# Tuning a nanobody against a Nocardia YbaB/EbfC protein

A leucine on one of the target's helices is the landmark of this site, with side chains from both CDR1 and CDR2 of the starting nanobody gathered around it. The target is a YbaB/EbfC family DNA-binding protein from Nocardia.

Target sequence: MWSVTSKSGSISIETTEQGLPVGIRVEQDELHRPPAELAAEIVRLCRQSANRAGLARRAELAAAGLSSDVLALTGLPKPEDVAQQELAEEAEYEVEPQSWLRSV

Starting nanobody: QVQLVESGGALVQPGGSLRLSCAASGFTVSNDLMSWYRQAPGKEREWVAAINAGTGRTSYEDSVKGRFTISRDDARNTVYLQMNSLKPEDTAVYYCARLYLGPSGFAMYWGQGTQVTVSS

Predicted complex (target, then binder):
Amino acid sequence: MWSVTSKSGSISIETTEQGLPVGIRVEQDELHRPPAELAAEIVRLCRQSANRAGLARRAELAAAGLSSDVLALTGLPKPEDVAQQELAEEAEYEVEPQSWLRSV
Amino acid sequence: QVQLVESGGALVQPGGSLRLSCAASGFTVSNDLMSWYRQAPGKEREWVAAINAGTGRTSYEDSVKGRFTISRDDARNTVYLQMNSLKPEDTAVYYCARLYLGPSGFAMYWGQGTQVTVSS
């Protein structure tokens, strides 16, 4: 069982190792947000949980001495791939190019 | 009762070929990561080749690339290592191995090994 929480702590999700939600706790203030925004955040948190679980499993196998070639065949995420995905998710969340250009 | 039984090891001349077999019981090969390791006299056991039987992806140690091929036969629950262009430095005991990833950890299961000797 894996647990992930939003930055503010207002959303907490328990997931399987694959990121499937088995429990969701949402503070009442979050229910005032547009439903599409709340849903997208929940999906992002589930993905984050799956990535964290996979990284932990990969580290466990590496500590036991399995080579990087063998680890690559497990299908477990690599730290650099997770970092790249999280950076891409932050870009979608933070900035719209047209809005930026108008603000200048 | 996971069991792995290797066979096919032999004495061969340099340049020759061998096919090793690993018969599995107690689990289905098509759902696991299977590999071959080898241990030369006086050396540590080293990884040779692996196959993710579920996806079909394979990987090889650099010194055997292009000469060795790992494969599986799901009907016989068996993994093979085809070894071509054998060299004296390939002399070793070859072990079949299974990596099992469980909910609380992992396990590595080993066969008994089969001797391959490459000598004139």

Numbering runs sequentially along each chain, without an antibody scheme. All structures and binding outcomes here are computed, and none has been checked by experiment.

That leucine is target Leu73, surrounded by binder Leu33, Asn52, Arg57 and Ser59. Nearby, framework Trp47 rests against target Asp69 and Val70, while CDR3 covers target Arg57, Glu60, Leu61, Ala64 and Leu66. Note that each chain has an Arg57. Every mutation is made in the nanobody, on the best version so far, which I call the working design.

## 1. S59T and L99E

Binder Ser59 in CDR2 lies against target Leu73, and Leu99 in CDR3 meets target Leu66. Predicted affinity decreases sharply. The variant has no reliable modelled pose, so its contacts are unknown. Placing a carboxylate against a leucine is a plausible cost, though the branched threonine could contribute.

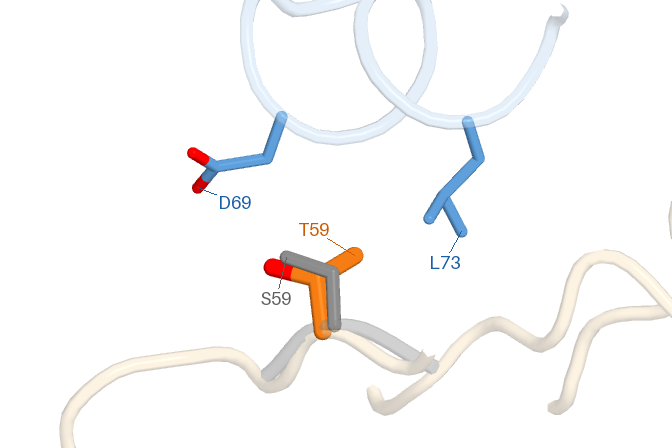
S59T beside target Asp69 and Leu73, with the old side chain gray, the new one orange and target residues blue. Dashes in these pictures mark polar contacts in a single prediction; the discussion ignores those that don't recur across predictions.

## 2. L33W and A50W

Leu33 in CDR1 nestles among target Val70, Leu73 and Thr74, while Ala50 in CDR2 only grazes Leu73. This variant comes out far behind in the prediction, without a dependable binding mode. Two indole rings probably need more room than this helix face leaves.

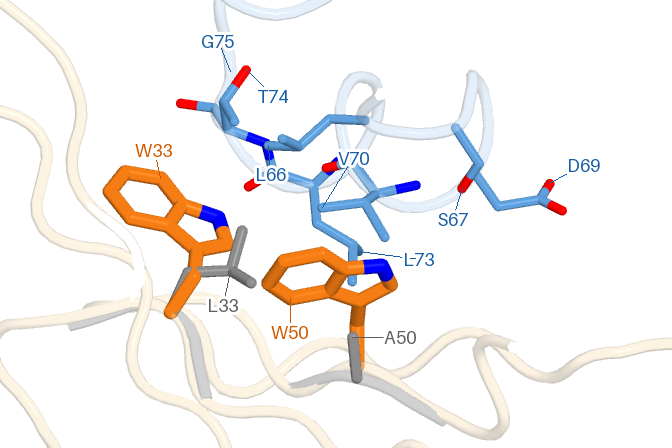
L33W and A50W laid onto the earlier pose, with target Leu66, Ser67, Asp69, Val70, Leu73, Thr74 and Gly75.

## 3. A50D and N52V

Binder Ala50 sits at the edge of target Leu73, and binder Asn52 hydrogen-bonds to that leucine's backbone. The pair is predicted to diminish binding greatly, and no clear complex emerges. Valine's side chain cannot make the hydrogen bond, and aspartate brings charge near a nonpolar surface, so either could be responsible.

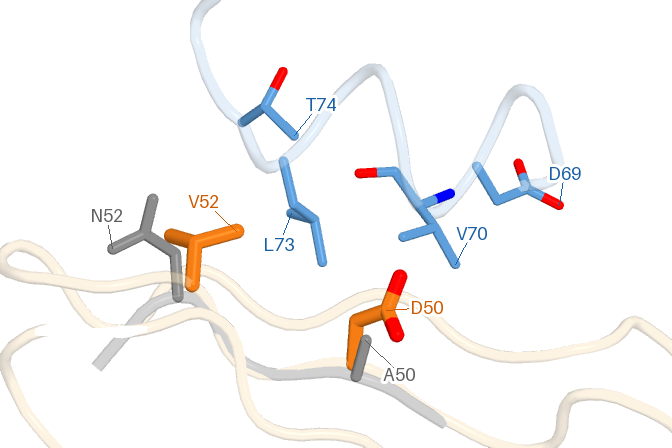
N52V and A50D superimposed on the earlier pose, near target Asp69, Val70, Leu73 and Thr74.

## 4. L99Y and P103E

In CDR3, Leu99 contacts target Leu66 and Pro103 brushes target Arg57. Predicted affinity decreases, and the nanobody's placement becomes uncertain. Glutamate could in principle pair with the arginine, but a bulkier residue at 99 or the loss of proline's rigidity may outweigh any such gain.

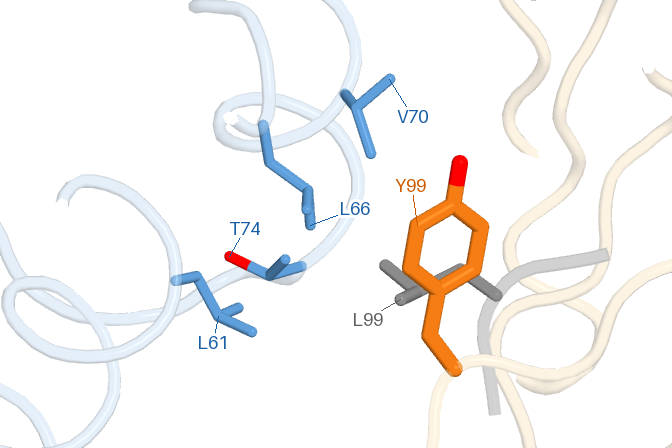
L99Y with target Leu61, Leu66, Val70 and Thr74.

## 5. L33W and G105W

Binder Leu33 covers target Val70, Leu73 and Thr74, and Gly105 in CDR3 lightly touches target Arg57 and Glu60. The prediction puts this variant far behind, with no trustworthy pose. Crowding is possible at both positions, and replacing glycine also restricts the shapes the loop can take.

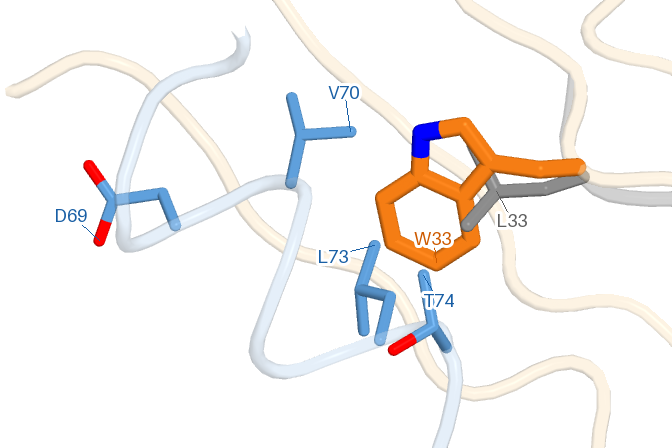
L33W laid onto the earlier pose, with target Asp69, Val70, Leu73 and Thr74.

## 6. I51F and R57F

Within CDR2, Ile51 has only glancing contact with target Leu73, whereas binder Arg57 lies against it. A large decrease in predicted affinity follows, and the binding geometry is unresolved. Phenylalanine usually suits a leucine neighbour, but position 51 typically points into the nanobody's core, where a ring might distort the loop.

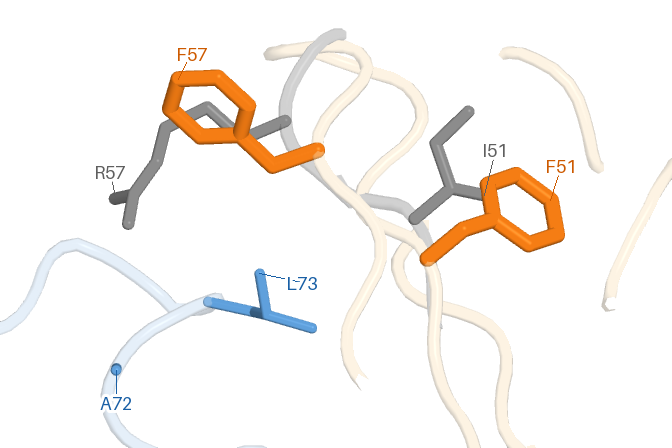
R57F and I51F near target Ala72 and Leu73.

## 7. A50P and T58V

Binder Ala50 and Thr58 both sit at the fringe of target Leu73. Together these mutations are predicted to diminish binding severely, leaving no convincing pose. Such marginal contacts do not explain the loss. My guess is that proline, which lacks a backbone NH, disturbs the strand leading into CDR2.

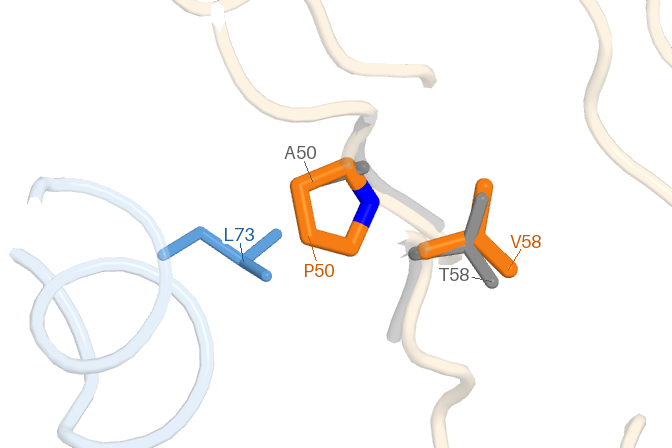
A50P and T58V overlaid on the earlier pose beside target Leu73.

## 8. L33W and T58L

Binder Leu33 touches target Val70, Leu73 and Thr74, while binder Thr58 hardly reaches Leu73. Predicted affinity decreases steeply, and the variant cannot be placed reliably. L33W has now lost with different partners, which casts suspicion on its bulk without isolating it.

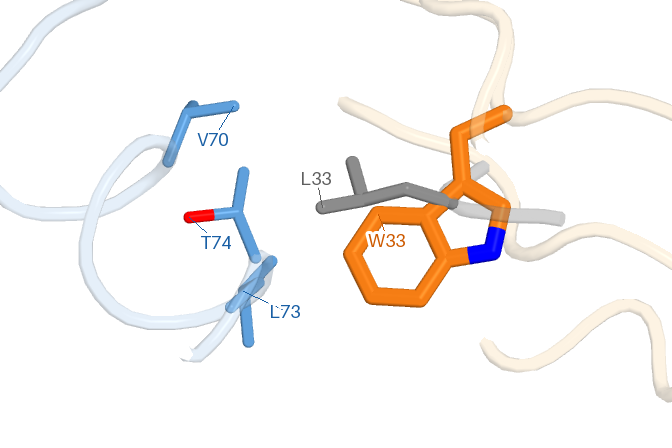
L33W with target Val70, Leu73 and Thr74.

## 9. S59D and L101F

Binder Ser59 flanks target Leu73, and Leu101 in CDR3 leans on target Leu61. The variant comes out far behind in the prediction, so the starting sequence remains the working design. With no credible pose to inspect, I can only suggest that charge beside Leu73 is costly or that a flat ring fits poorly at 101.

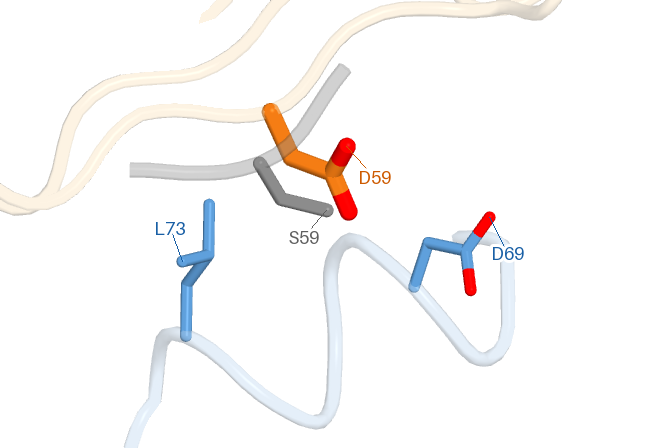
S59D next to target Asp69 and Leu73.

## 10. T55G and S104P

Neither Thr55 in CDR2 nor Ser104 in CDR3 has a consistent contact with the target. Predicted affinity increases, and both mutations enter the working design.

Gly55 still makes no steady contact, and Pro104 just skims target Arg57. The main changes are in their neighbours. Binder Asn52 trades its hydrogen bond for packing against target Leu73, while binder Leu101 gains contact with target Thr74 and a hydrogen bond from its backbone to target Arg57. Glycine permits unusual turns and proline restricts the backbone, so altered loop shape is a likely explanation, though the credit cannot be divided.

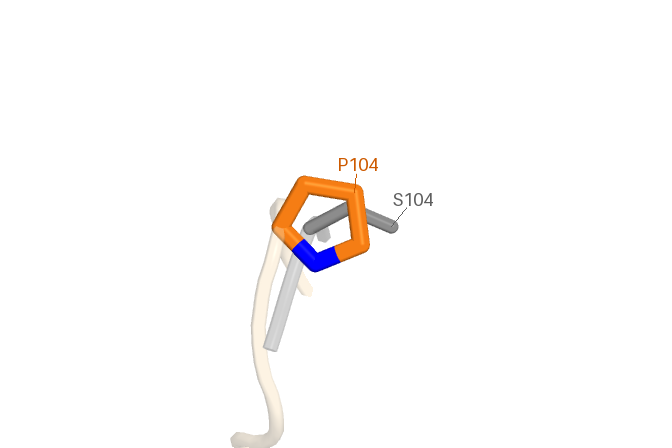
S104P, with no target residue close enough to be drawn.

## 11. L33W and L99F

Binder Leu33 still meets target Val70, Leu73 and Thr74, and binder Leu99 now spans target Leu61 and Leu66. The aromatic pair is predicted to diminish binding heavily, and no settled pose results. Both positions stay hydrophobic, which suggests that size and shape matter here too.

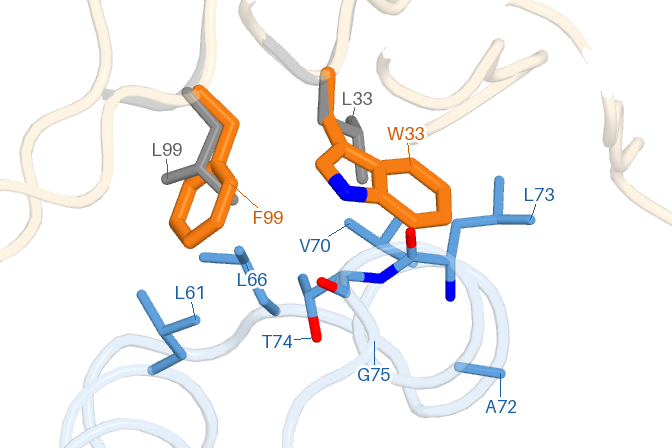
L33W and L99F laid onto the earlier pose, with target Leu61, Leu66, Val70 and Ala72 through Gly75.

## 12. L101Y and G102D

Binder Leu101 contacts target Leu61 and Thr74 and bonds through its backbone to target Arg57, which binder Gly102 only grazes. Predicted affinity decreases by a wide margin, and the complex is poorly defined. Aspartate near arginine looks attractive, but this turn may need glycine's flexibility or lack space for tyrosine.

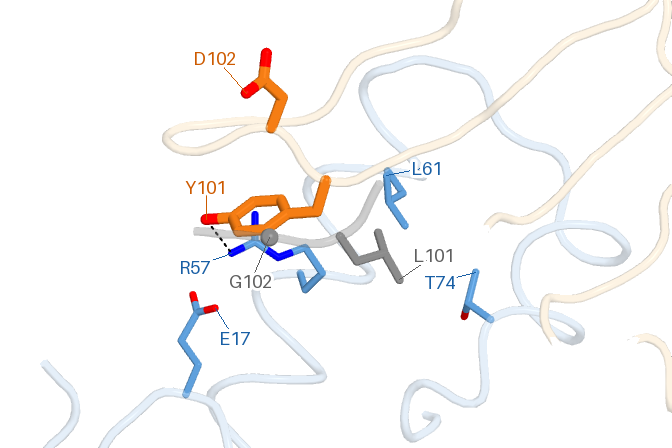
L101Y and G102D with target Glu17, Arg57, Leu61 and Thr74.

## 13. P104V and F106Y

In CDR3, Pro104 skims target Arg57, and Phe106 lies across target Glu60, Leu61 and Ala64. This pair is predicted to boost binding strongly, and both mutations join Gly55 in the working design.

Val104 now touches target Met1, while Tyr106 keeps target Glu60 and Leu61 and exchanges Ala64 for Arg57. Binder Leu101 reaches target Leu76, the backbone of binder Gly102 bonds to target Gln18, and binder Pro103 settles against target Thr16. In return, Leu99 gives up target Leu66, and Leu101 loses target Leu61 and its bond to target Arg57.

CDR3 thus engages the target loop at Thr16 to Gln18. Beta-branched valine may favor an extended backbone suited to pairing with that loop, and tyrosine's hydroxyl may suit the charged surroundings. Either or both could drive the gain.

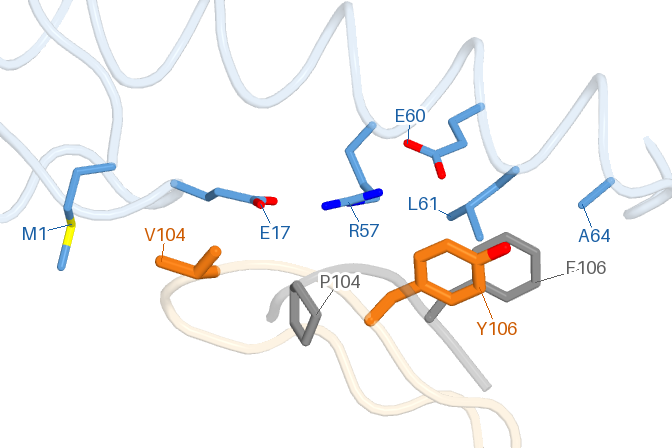
F106Y and P104V with target Met1, Glu17, Arg57, Glu60, Leu61 and Ala64.

## 14. V104L and Y106F

Binder Val104 touches target Met1, and binder Tyr106 rests on target Arg57, Glu60 and Leu61. The variant comes out far behind the working design in the prediction.

Leu104 merely brushes target Arg57, and Phe106 returns to target Glu60, Leu61 and Ala64. CDR3 loses its new contacts with target Thr16, Gln18 and Leu76 and largely resumes its starting pattern. The newer arrangement therefore seems to depend on valine, tyrosine or both, since even close chemical relatives fail to sustain it.

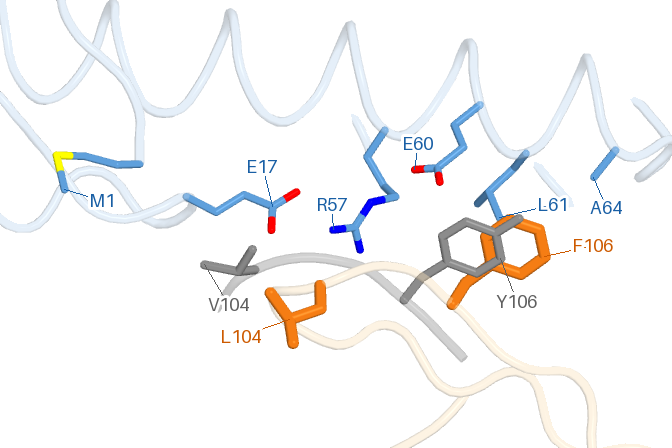
Y106F and V104L with target Met1, Glu17, Arg57, Glu60, Leu61 and Ala64.

## 15. R57I and P103K

In the working design, binder Arg57 lies along target Leu73 and hydrogen-bonds to the backbone of target Ala72. Binder Pro103 contacts target Thr16 and shares a backbone-to-backbone hydrogen bond with target Glu17. Predicted affinity decreases sharply.

Ile57 keeps the Leu73 contact without the bond, and Lys103 only skirts target Glu17, Gln18 and Arg57. The pose shifts: binder Leu101 moves from target Leu76 to Thr74, and the Gln18 bond and Met1 contact disappear. Anchoring probably suffers in both CDRs.

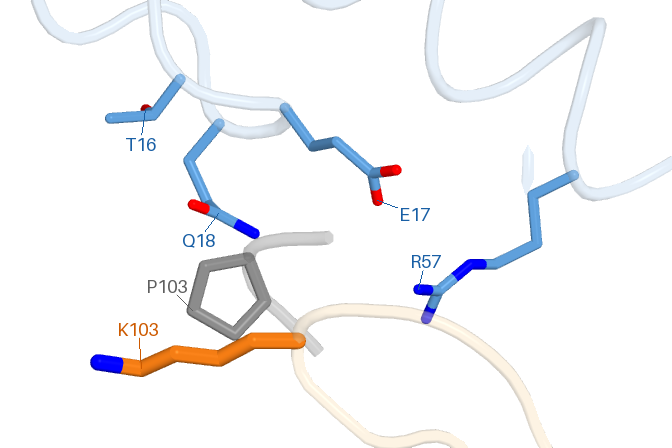
P103K near target Thr16, Glu17, Gln18 and Arg57.

## 16. R57E and P103L

Again, binder Arg57 engages target Ala72 and Leu73, and binder Pro103 engages target Thr16 and Glu17. These replacements are predicted to diminish binding greatly.

Leu103 preserves proline's contacts, and Glu57 still touches Leu73 but loses the bond to Ala72. That loss, shared with the previous variant, hints that arginine matters as a hydrogen-bond donor. Added negative charge against an acidic target, or a looser CDR3, could also contribute.

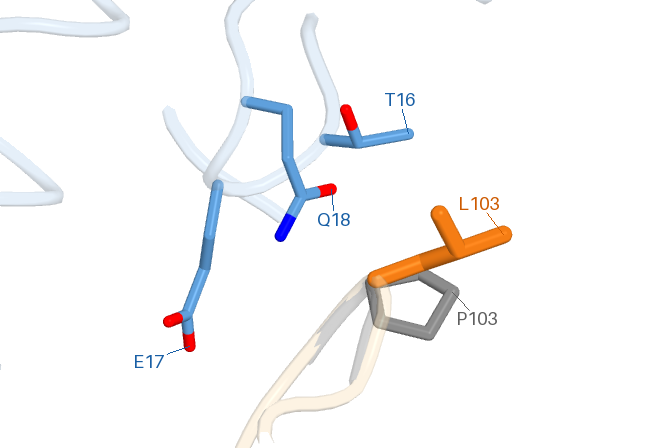
P103L beside target Thr16, Glu17 and Gln18.

## 17. G102T and V104D

The backbone of binder Gly102 bonds to target Gln18, and binder Val104 sits against target Met1. In the prediction this variant falls far behind, with no reliable pose. Threonine may strain the turn, while aspartate is probably a poor partner for methionine and lies near acidic target Glu17.

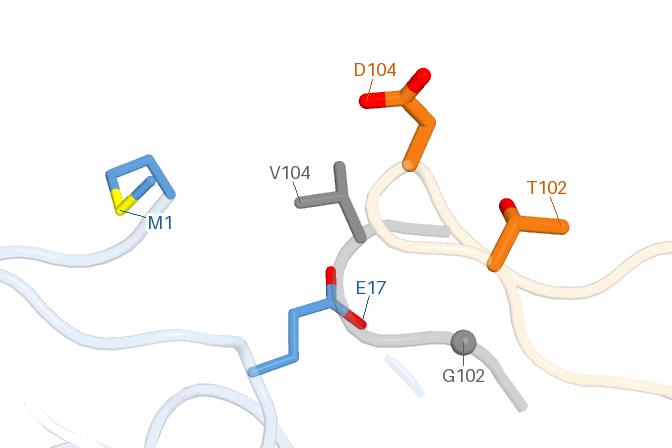
V104D and G102T with target Met1 and Glu17.

## What the predictions favor

The best design is variant 13, which carries T55G, S104V and F106Y relative to the start. Its predicted affinity is much higher than the starting nanobody's, and its interface is modelled with confidence.

Final nanobody: QVQLVESGGALVQPGGSLRLSCAASGFTVSNDLMSWYRQAPGKEREWVAAINAGGGRTSYEDSVKGRFTISRDDARNTVYLQMNSLKPEDTAVYYCARLYLGPVGYAMYWGQGTQVTVSS

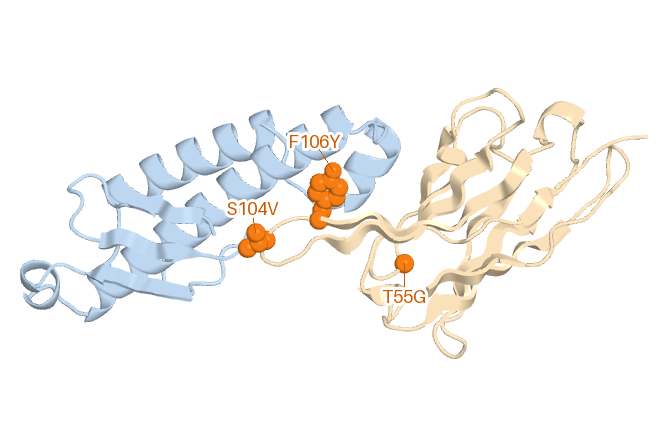
The whole final complex, with the target pale blue, the binder pale orange and side chains that differ from the start as orange spheres.

Around the target helix bearing Val70 and Leu73, the predictions favor keeping the binder's original set: aliphatic Leu33, aromatic Trp47, small Ala50, compact neutral Asn52 and Ser59, and Arg57, which can both pack and donate a hydrogen bond.

In CDR3, they favor leucines at 99 and 101 against target Leu61 and Leu76. Binder Gly102, Pro103 and Gly105 supply backbone hydrogen bonds to target Glu17 and Gln18. Valine at 104, facing target Met1, and tyrosine at 106, over target Arg57, Glu60 and Leu61, are best kept as a pair.

The predictions argue against aromatics at binder positions 33, 99 and 101, acidic residues beside the target's leucines, and replacing binder Arg57, Gly102 or Pro103. Because every variant changes two residues, these preferences for single positions remain inferences. Both predicted gains come from variants that leave the side chains around target Leu73 intact and change position 104 along with another loop residue.